Side chain swaps in a nanobody against a YhbY family protein

The starting design is a 119-residue nanobody modelled against a putative RNA-binding protein of the YhbY family from Erysipelothrix. It sits across an acidic helix and the neighbouring strand.

Target sequence: MLSKDQKKELKRISHEEKTTVFIGKNGLTETVYETFETSMLAHNLVKVSIQKNSDVTILEAVEAFEDRFSCDLVSKIGRVAVFYRFSKNGRIKV

Starting nanobody: DVQLVESGGGLVQAGGSLRLSCAASGFPFRYHTVYWGRQAPGKGREWVSGINGSGDVTAYASSVKGRFTISRDNAKNTLYLQMNNLKPEDTALYYCAKRRPGNPNLFYWGQGTQVTVSS

This is the structural model for those sequences.
């Protein structure tokens, strides 16, 4: 569980990170999950965007990623959510 | 074993308030989205509200938005529902729920706590 200070720092860092995961019309597909895992393994901080054409709610996306990948929600603003997972060799440490 | 135990229901007059609790055990509560649902007599189950593990993300059915507030205390493994400005149509068995692993359409459910709103 991230502390409030850790979330604040990760949120600040995330402002300069590119969105790498997009949830579109087809929702939470295996391809979306694979992209999320690949991005999380590479960067340990992942920004996800729920496209306007998607019926997936922010709560549904957060539930799916937290449960499946044991990661922490850092922030959410509108249709964008940022997730963090500690990695010993990860680029981002807080 | 996953267990979800609701409490706090009762009889209340319209316009009144109640606070429901759900004691959770058998899973790492702080990582999991949990929900409140309700079932009126002779009707199907209705989703009411949900909250993610950290509590940062909440959602509400349109029929309760602005009147009900979902919250959680991860140190106590407890889910709450503050219900204000209650209406007779809120009368139902209220239960908390958690999605089962491996099947997105299946949930663990509590036994429920009855809320009866008199006019």
């Amino acid at each position: 569980m991230l502390s409030k200070d850790q979330k604040k720092e990760l949120k600040r860092i995330s402002h300069e990170e590119k969105t790498t995961v997009f949830i579109g019309k087809n929702g939470l597909t295996e391809t979306v999950y694979e992209t999320f895992e690949t991005s999380m393994l590479a960067h340990n901080l992942v920004k996800v965007s729920i496209q306007k054409n998607s019926d997936v709610t922010i709560l549904e996306a957060v539930e799916a990623f937290e449960d499946r990948f044991s990661c922490d929600l850092v922030s959410k603003i509108g249709r964008v959510a940022v997730f963090y997972r500690f990695s010993k060799n990860g680029r981002i440490k807080v | 074993d996953v267990q979800l135990v609701e409490s706090g229901g009762g009889l209340v007059q319209a316009g009144g308030s109640l606070r429901l609790s759900c004691a959770a055990s058998g899973f790492p509560f702080r990582y999991h989205t949990v929900y409140w649902g309700r079932q009126a007599p002779g009707k199907g189950r209705e989703w009411v509200s949900g909250i993610n593990g950290s509590g940062d993300v909440t959602a509400y059915a349109s029929s309760v938005k602005g009147r009900f507030t979902i919250s959680r205390d991860n140190a106590k493994n407890t889910l709450y529902l503050q219900m204000n400005n209650l209406k007779p149509e809120d009368t139902a068995l209220y239960y908390c729920a958690k999605r089962r692993p491996g099947n997105p359409n299946l949930f663990y459910w509590g036994q429920g706590t009855q809320v009866t709103v008199s006019s």

Numbering runs sequentially along each chain, with no antibody scheme. The binder's Thr33 and Tyr35, in CDR1, and Arg99, in CDR3, gather around Glu63 on the target helix. From CDR2, Asn52 meets the target's Val62 and Glu66, Asp56 pairs with its Lys7, and Val57 rests against its Leu59 and Lys76. Binder Arg30 lies against target Met1.

All structures here are computed, so read every effect on binding as a prediction rather than a measurement. Each mutant is compared with the running best, initially the starting design.

1. Q: Binder Gly53, in CDR2, only grazes target Glu66. Is G53A a good idea or a bad idea for binding? A: A good idea: predicted affinity rises, and this mutant becomes the running best. Ala53 makes a backbone hydrogen bond to Glu66. Alanine is less flexible than glycine, so it may hold the loop in a shape that suits this bond.

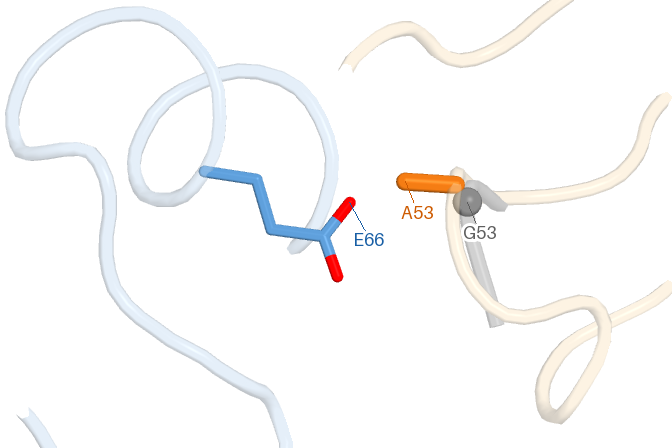
G53A beside target Glu66, with the old side chain in gray, the new one in orange and target residues in blue. The close-ups each come from a single predicted structure, whose polar contacts are dashed; the text follows the consensus of the predictions, so the two can differ.

2. Q: Binder Asn52 packs against target Val62 and hydrogen bonds to Glu66. What is the best estimate: does N52V strengthen, weaken or preserve binding? A: Weakens it greatly, by this estimate. The mutant has no reliable modelled pose. Valine is similar in size to asparagine, but its side chain cannot hydrogen bond, which may be the problem.

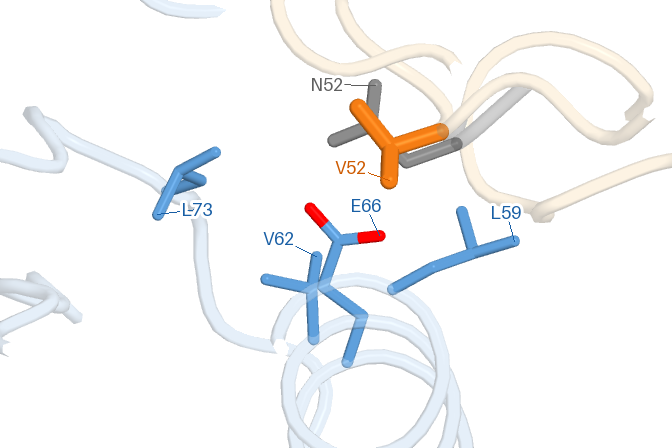
N52V with target Leu59, Val62, Glu66 and Leu73.

3. Q: If N52Y were made, putting an aromatic ring where the binder meets target Val62 and Glu66, would binding suffer? A: Yes, predicted binding would suffer badly. No dependable arrangement of the pair emerges. Tyrosine can donate a hydrogen bond, but its hydroxyl lies much farther out than asparagine's amide, and the ring is probably too bulky here.

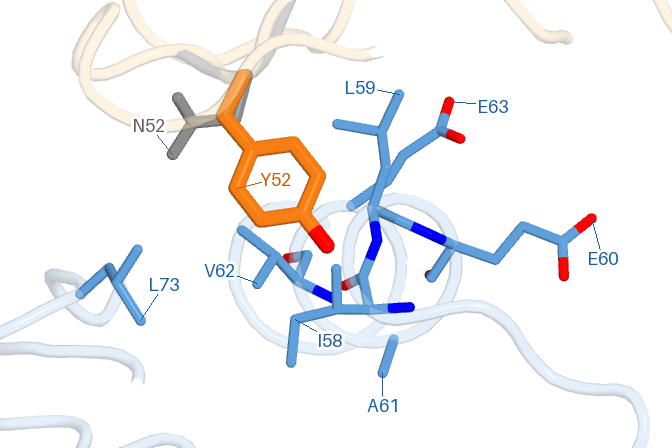
N52Y laid onto the earlier design's pose, with target residues including Leu59, Val62, Glu63 and Leu73.

4. Q: Binder Ser54, in CDR2, brushes target Met1 and Lys7. Does S54D weaken binding? A: No, predicted binding looks about the same, and the running best keeps serine. Asp54 leans on Met1 and forms a salt bridge with Lys7, but it also comes close to target Asp72. Repulsion between the two acids may cancel the benefit of the new contacts.

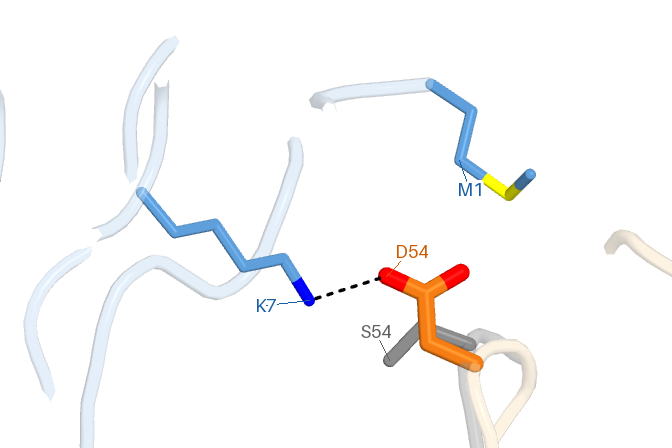
S54D with target Met1 and Lys7.

5. Q: Binder Gly50, in CDR2, makes only glancing contact with target Leu59. Might G50V make this a weaker binder? A: Yes, a far weaker one in the prediction. The mutant cannot be placed on the target with confidence. Valine next to leucine sounds like a natural hydrophobic match, but there may simply be no room for a branched side chain.

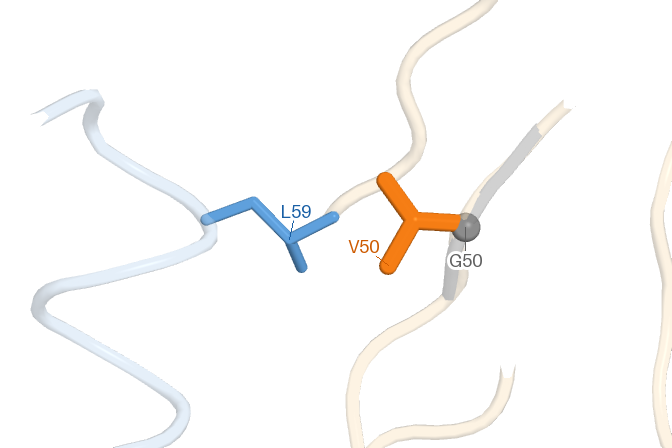
G50V overlaid on the earlier design's pose, beside target Leu59.

6. Q: Consider N52T, which offers a small polar replacement for the asparagine touching target Val62 and Glu66. Does it raise, lower or preserve binding? A: Lowers it sharply, as computed, leaving no trustworthy pose. With valine, tyrosine and threonine all faring poorly, the position seems to need the particular reach and hydrogen bonding geometry of asparagine.

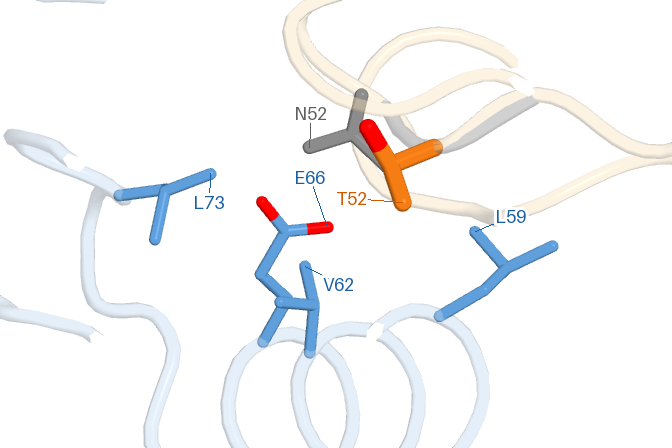
N52T laid onto the earlier design's pose, with target Leu59, Val62, Glu66 and Leu73.

7. Q: S54V puts a hydrophobic side chain where the binder's serine skims target Met1 and Lys7. Good idea or bad idea? A: A bad idea; predicted binding drops steeply. The pose is too uncertain to read contacts from. Since aspartate is tolerated, the likelier trouble is valine's lack of polarity or its branching next to the backbone, rather than size alone.

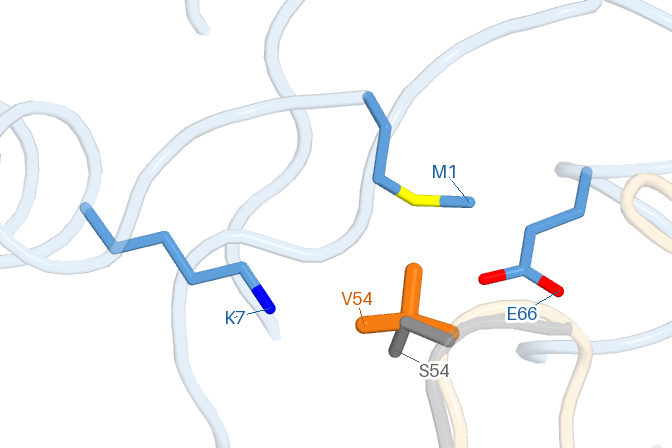
S54V overlaid on the earlier design's pose, with target Met1, Lys7 and Glu66.

8. Q: S54I replaces that same serine, lightly touching target Met1 and Lys7, with a longer hydrophobic residue. Is it estimated to strengthen, weaken or preserve binding? A: It weakens it severely, by this estimate, again without a credible pose. Isoleucine is nonpolar and branched like valine, and its extra carbon apparently does nothing to make up for that.

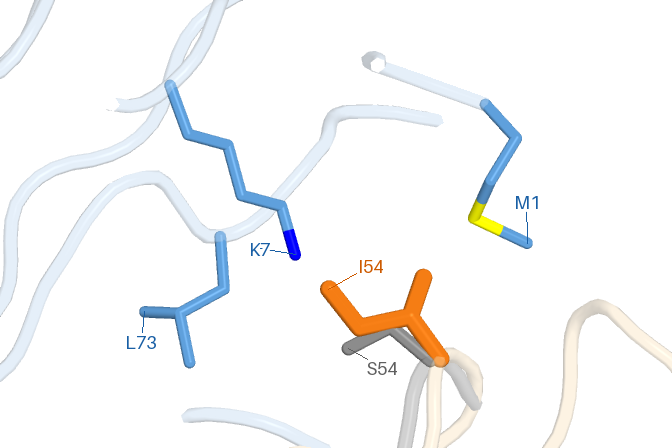
S54I laid onto the earlier design's pose, with target Met1, Lys7 and Leu73.

9. Q: Binder Thr33 nestles against Leu59 and Glu63 on the target helix. If T33R were made, would binding suffer? A: Yes, it is predicted to suffer heavily, and no convincing complex forms. A positive charge looks attractive beside an acidic helix, but arginine is probably too long for the space that threonine fills.

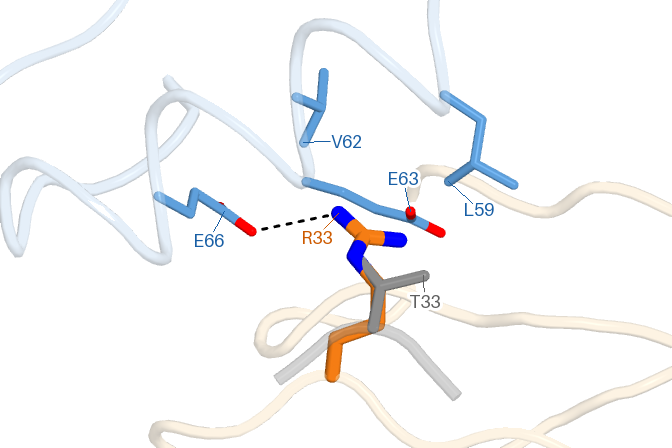
T33R with target Leu59, Val62, Glu63 and Glu66.

10. Q: T33S keeps the hydroxyl and trims a methyl group from the threonine resting on target Leu59 and Glu63. Does it weaken binding? A: Yes, by a large predicted margin. The nanobody's placement becomes uncertain. Since both a larger and a smaller residue do badly, threonine probably supplies a close fit, with its methyl group contributing to the packing.

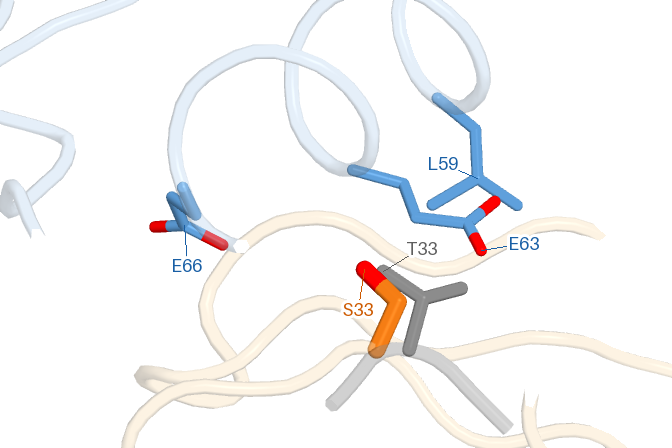
T33S with target Leu59, Glu63 and Glu66.

11. Q: Binder Asp56, in CDR2, forms a salt bridge with target Lys7. Might D56L make this a weaker binder? A: Not weaker; predicted to be stronger, in fact, so D56L joins G53A in the running best. Leu56 gives up the salt bridge and settles against Leu73 and Ser75 on the target strand. Covering nonpolar surface there is plausibly worth more than a charge pair that must compete with water.

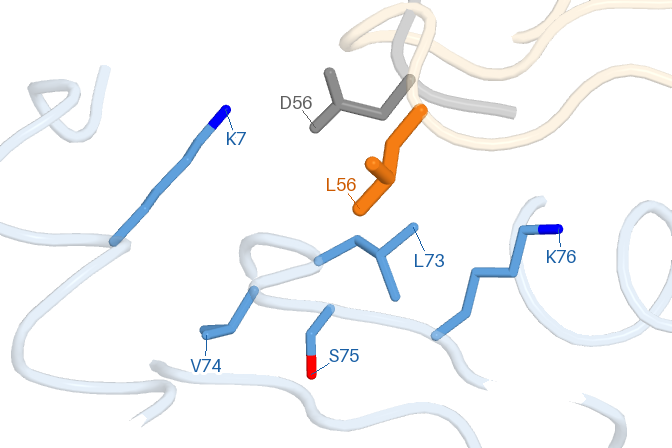
D56L with target Lys7, Leu73, Val74, Ser75 and Lys76.

12. Q: Binder Tyr35 both packs against target Glu63 and hydrogen bonds to it. Consider Y35F, which removes its hydroxyl. Does that raise, lower or preserve binding? A: Roughly preserves it, in the prediction, and the swap is not carried forward. Phe35 loses the hydrogen bond but still lies against Glu63, suggesting that the bond adds little on balance.

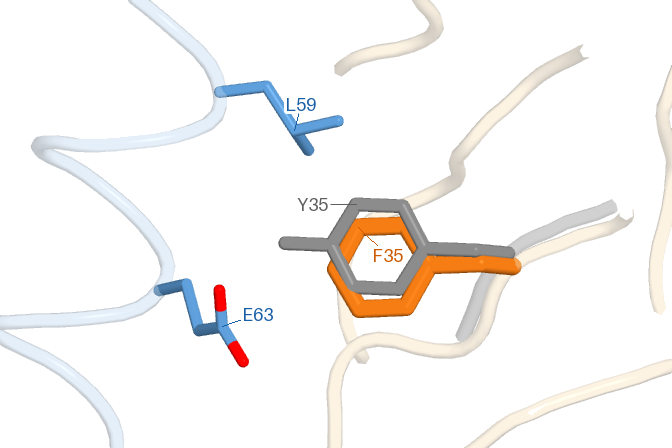
Y35F with target Leu59 and Glu63.

13. Q: In the running best, binder Ser54 has just a faint contact with target Lys7. Is S54A a good idea or a bad one? A: A bad one; computed binding falls a long way. Ala54 still grazes Lys7, while binder Leu56 loses its contact with target Ser75. These small changes hardly explain so large a drop. Across the swaps here, only aspartate holds up, hinting that a polar group helps support the loop.

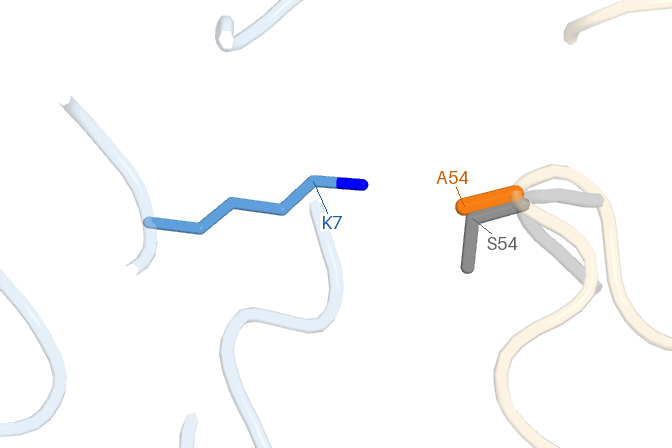
S54A beside target Lys7.

14. Q: Binder Leu56 lies against target Leu73 and Ser75. At a best estimate, does L56E strengthen, weaken or preserve binding? A: Weakens it, by this estimate. Glu56 trades the strand contacts for a salt bridge with target Lys7, as aspartate once had. Both acids trail leucine, which supports the idea that hydrophobic packing is the better use of this position.

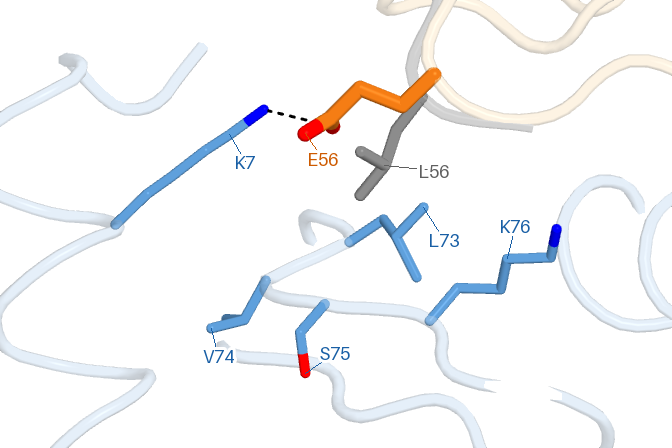
L56E with target Lys7, Leu73, Val74, Ser75 and Lys76.

15. Q: If Y35G were made, removing the whole binder side chain that rests on and hydrogen bonds to target Glu63, would binding suffer? A: Yes, modelled binding would suffer. Gly35 makes no lasting contact with the target. Set beside the tolerated phenylalanine, this points to the ring as the useful part of tyrosine, though glycine may also loosen the backbone.

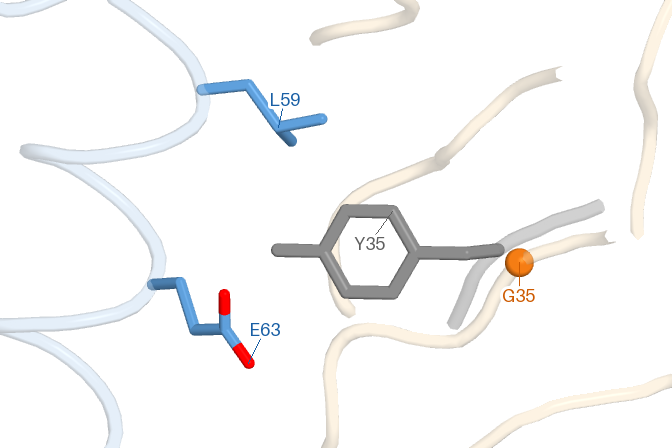
Y35G with target Leu59 and Glu63.

16. Q: Binder Arg99, in CDR3, packs against target Glu63 and forms a salt bridge with it. Does R99K weaken binding? A: Yes, it is predicted to. Lys99 keeps both kinds of contact, so the contacts alone do not explain the loss. Arginine's flat guanidinium group may engage the carboxylate with better geometry than lysine's single amine can.

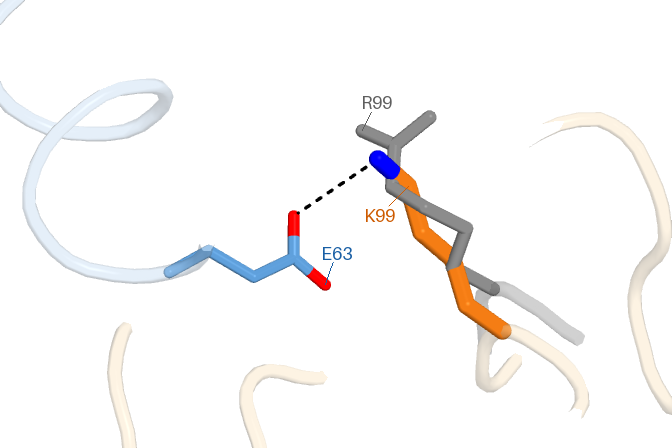
R99K beside target Glu63.

17. Q: The binder's Ala59, in CDR2, sits against the target's Leu59. Might the A59V swap make this a weaker binder? A: Yes, a weaker binder, as modelled. Val59 touches the same leucine and gains no new partner. The contacts give no clear cause, but the two extra methyl groups may crowd a spot that alanine already fills.

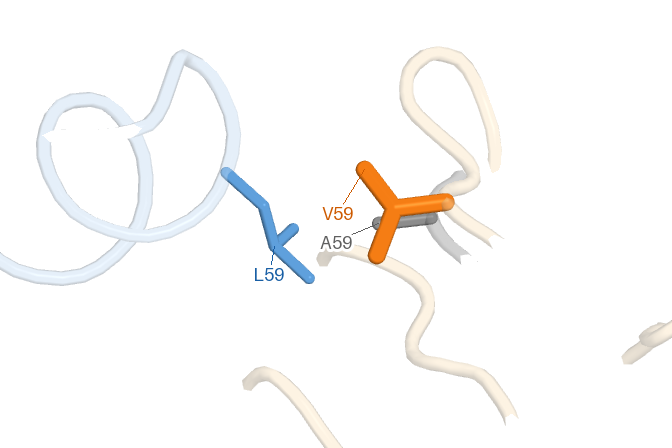
A59V beside target Leu59.

18. Q: Binder Tyr31, in CDR1, scarcely reaches target Asp67. Consider Y31R. Does it raise, lower or preserve binding? A: Raises it, by prediction, and the swap enters the running best. Arg31 hydrogen bonds to the backbone of target Ser70 and forms a salt bridge with target Asp72. Binder Leu56 loses its contact with target Ser75, but the new polar interactions appear to outweigh that.

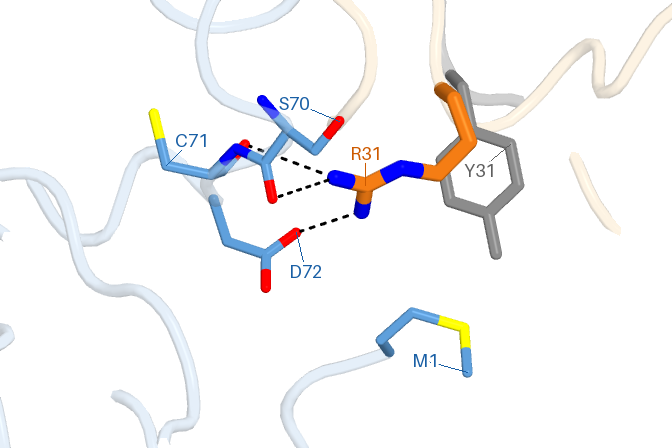
Y31R with target Met1, Ser70, Cys71 and Asp72.

19. Q: R31I puts a hydrophobic residue in place of the arginine that engages target Ser70 and Asp72. Good idea or bad idea? A: A bad idea; expected binding drops, and arginine stays. Ile31 merely brushes target Asp67, as tyrosine did, although binder Leu56 regains target Ser75. Both uncharged residues trail arginine, suggesting that its reach and positive charge are what count.

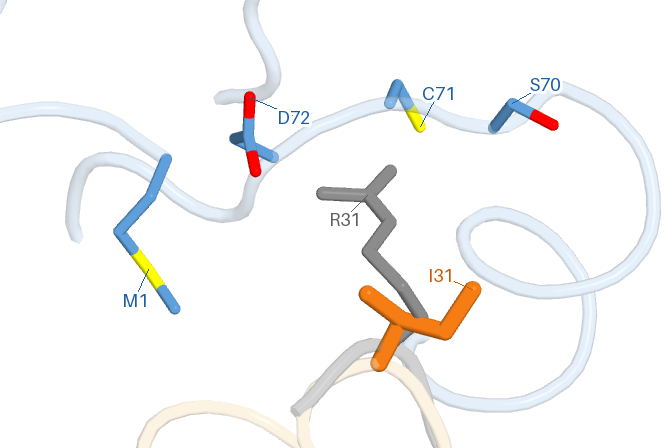
R31I with target Met1, Ser70, Cys71 and Asp72.

The best design overall carries Y31R, G53A and D56L. It ranks far above the start in predicted binding, and its interface is modelled with confidence. That interface also includes a hydrogen bond from binder His32 to target Asp67, and binder Val57 packing against target Ile58, Leu59 and Lys76, though no swap tests either binder residue.

Final nanobody: DVQLVESGGGLVQAGGSLRLSCAASGFPFRRHTVYWGRQAPGKGREWVSGINASGLVTAYASSVKGRFTISRDNAKNTLYLQMNNLKPEDTALYYCAKRRPGNPNLFYWGQGTQVTVSS

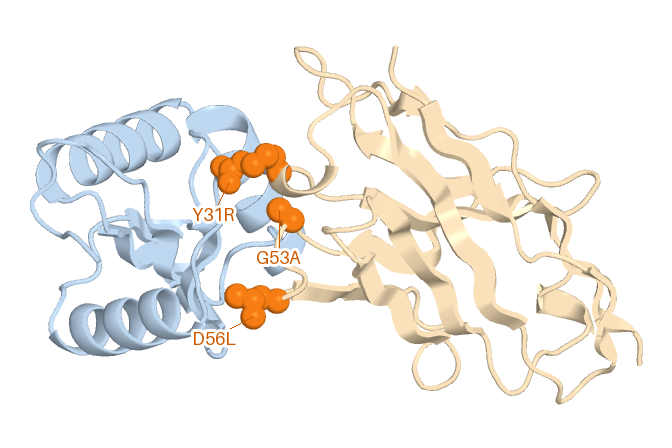
The whole final complex, with the target in pale blue, the binder in pale orange and the side chains that differ from the start as orange spheres.

So what does this target want from a binder? Along its helix, at Leu59, Val62, Glu63 and Glu66, the predictions favor a close fit from compact binder residues: threonine at 33, asparagine at 52, glycine at 50 and alanine at 53 and 59. Around target Glu63 they also favor an aromatic ring at binder position 35, with or without a hydroxyl, and arginine over lysine at 99.

Toward the target's strand, the predictions favor arginine at binder position 31 to reach Ser70 and Asp72, and leucine at 56 to cover Leu73. Binder position 54 does best with a small polar residue, serine or aspartate.

The swaps to avoid, by the same predictions, are added bulk at binder positions 50 and 59, nonpolar residues at 54, an acid at 56, loss of the ring at 35, and the replacements tried for Thr33 and Asn52, where even a modest change carries a large computed cost.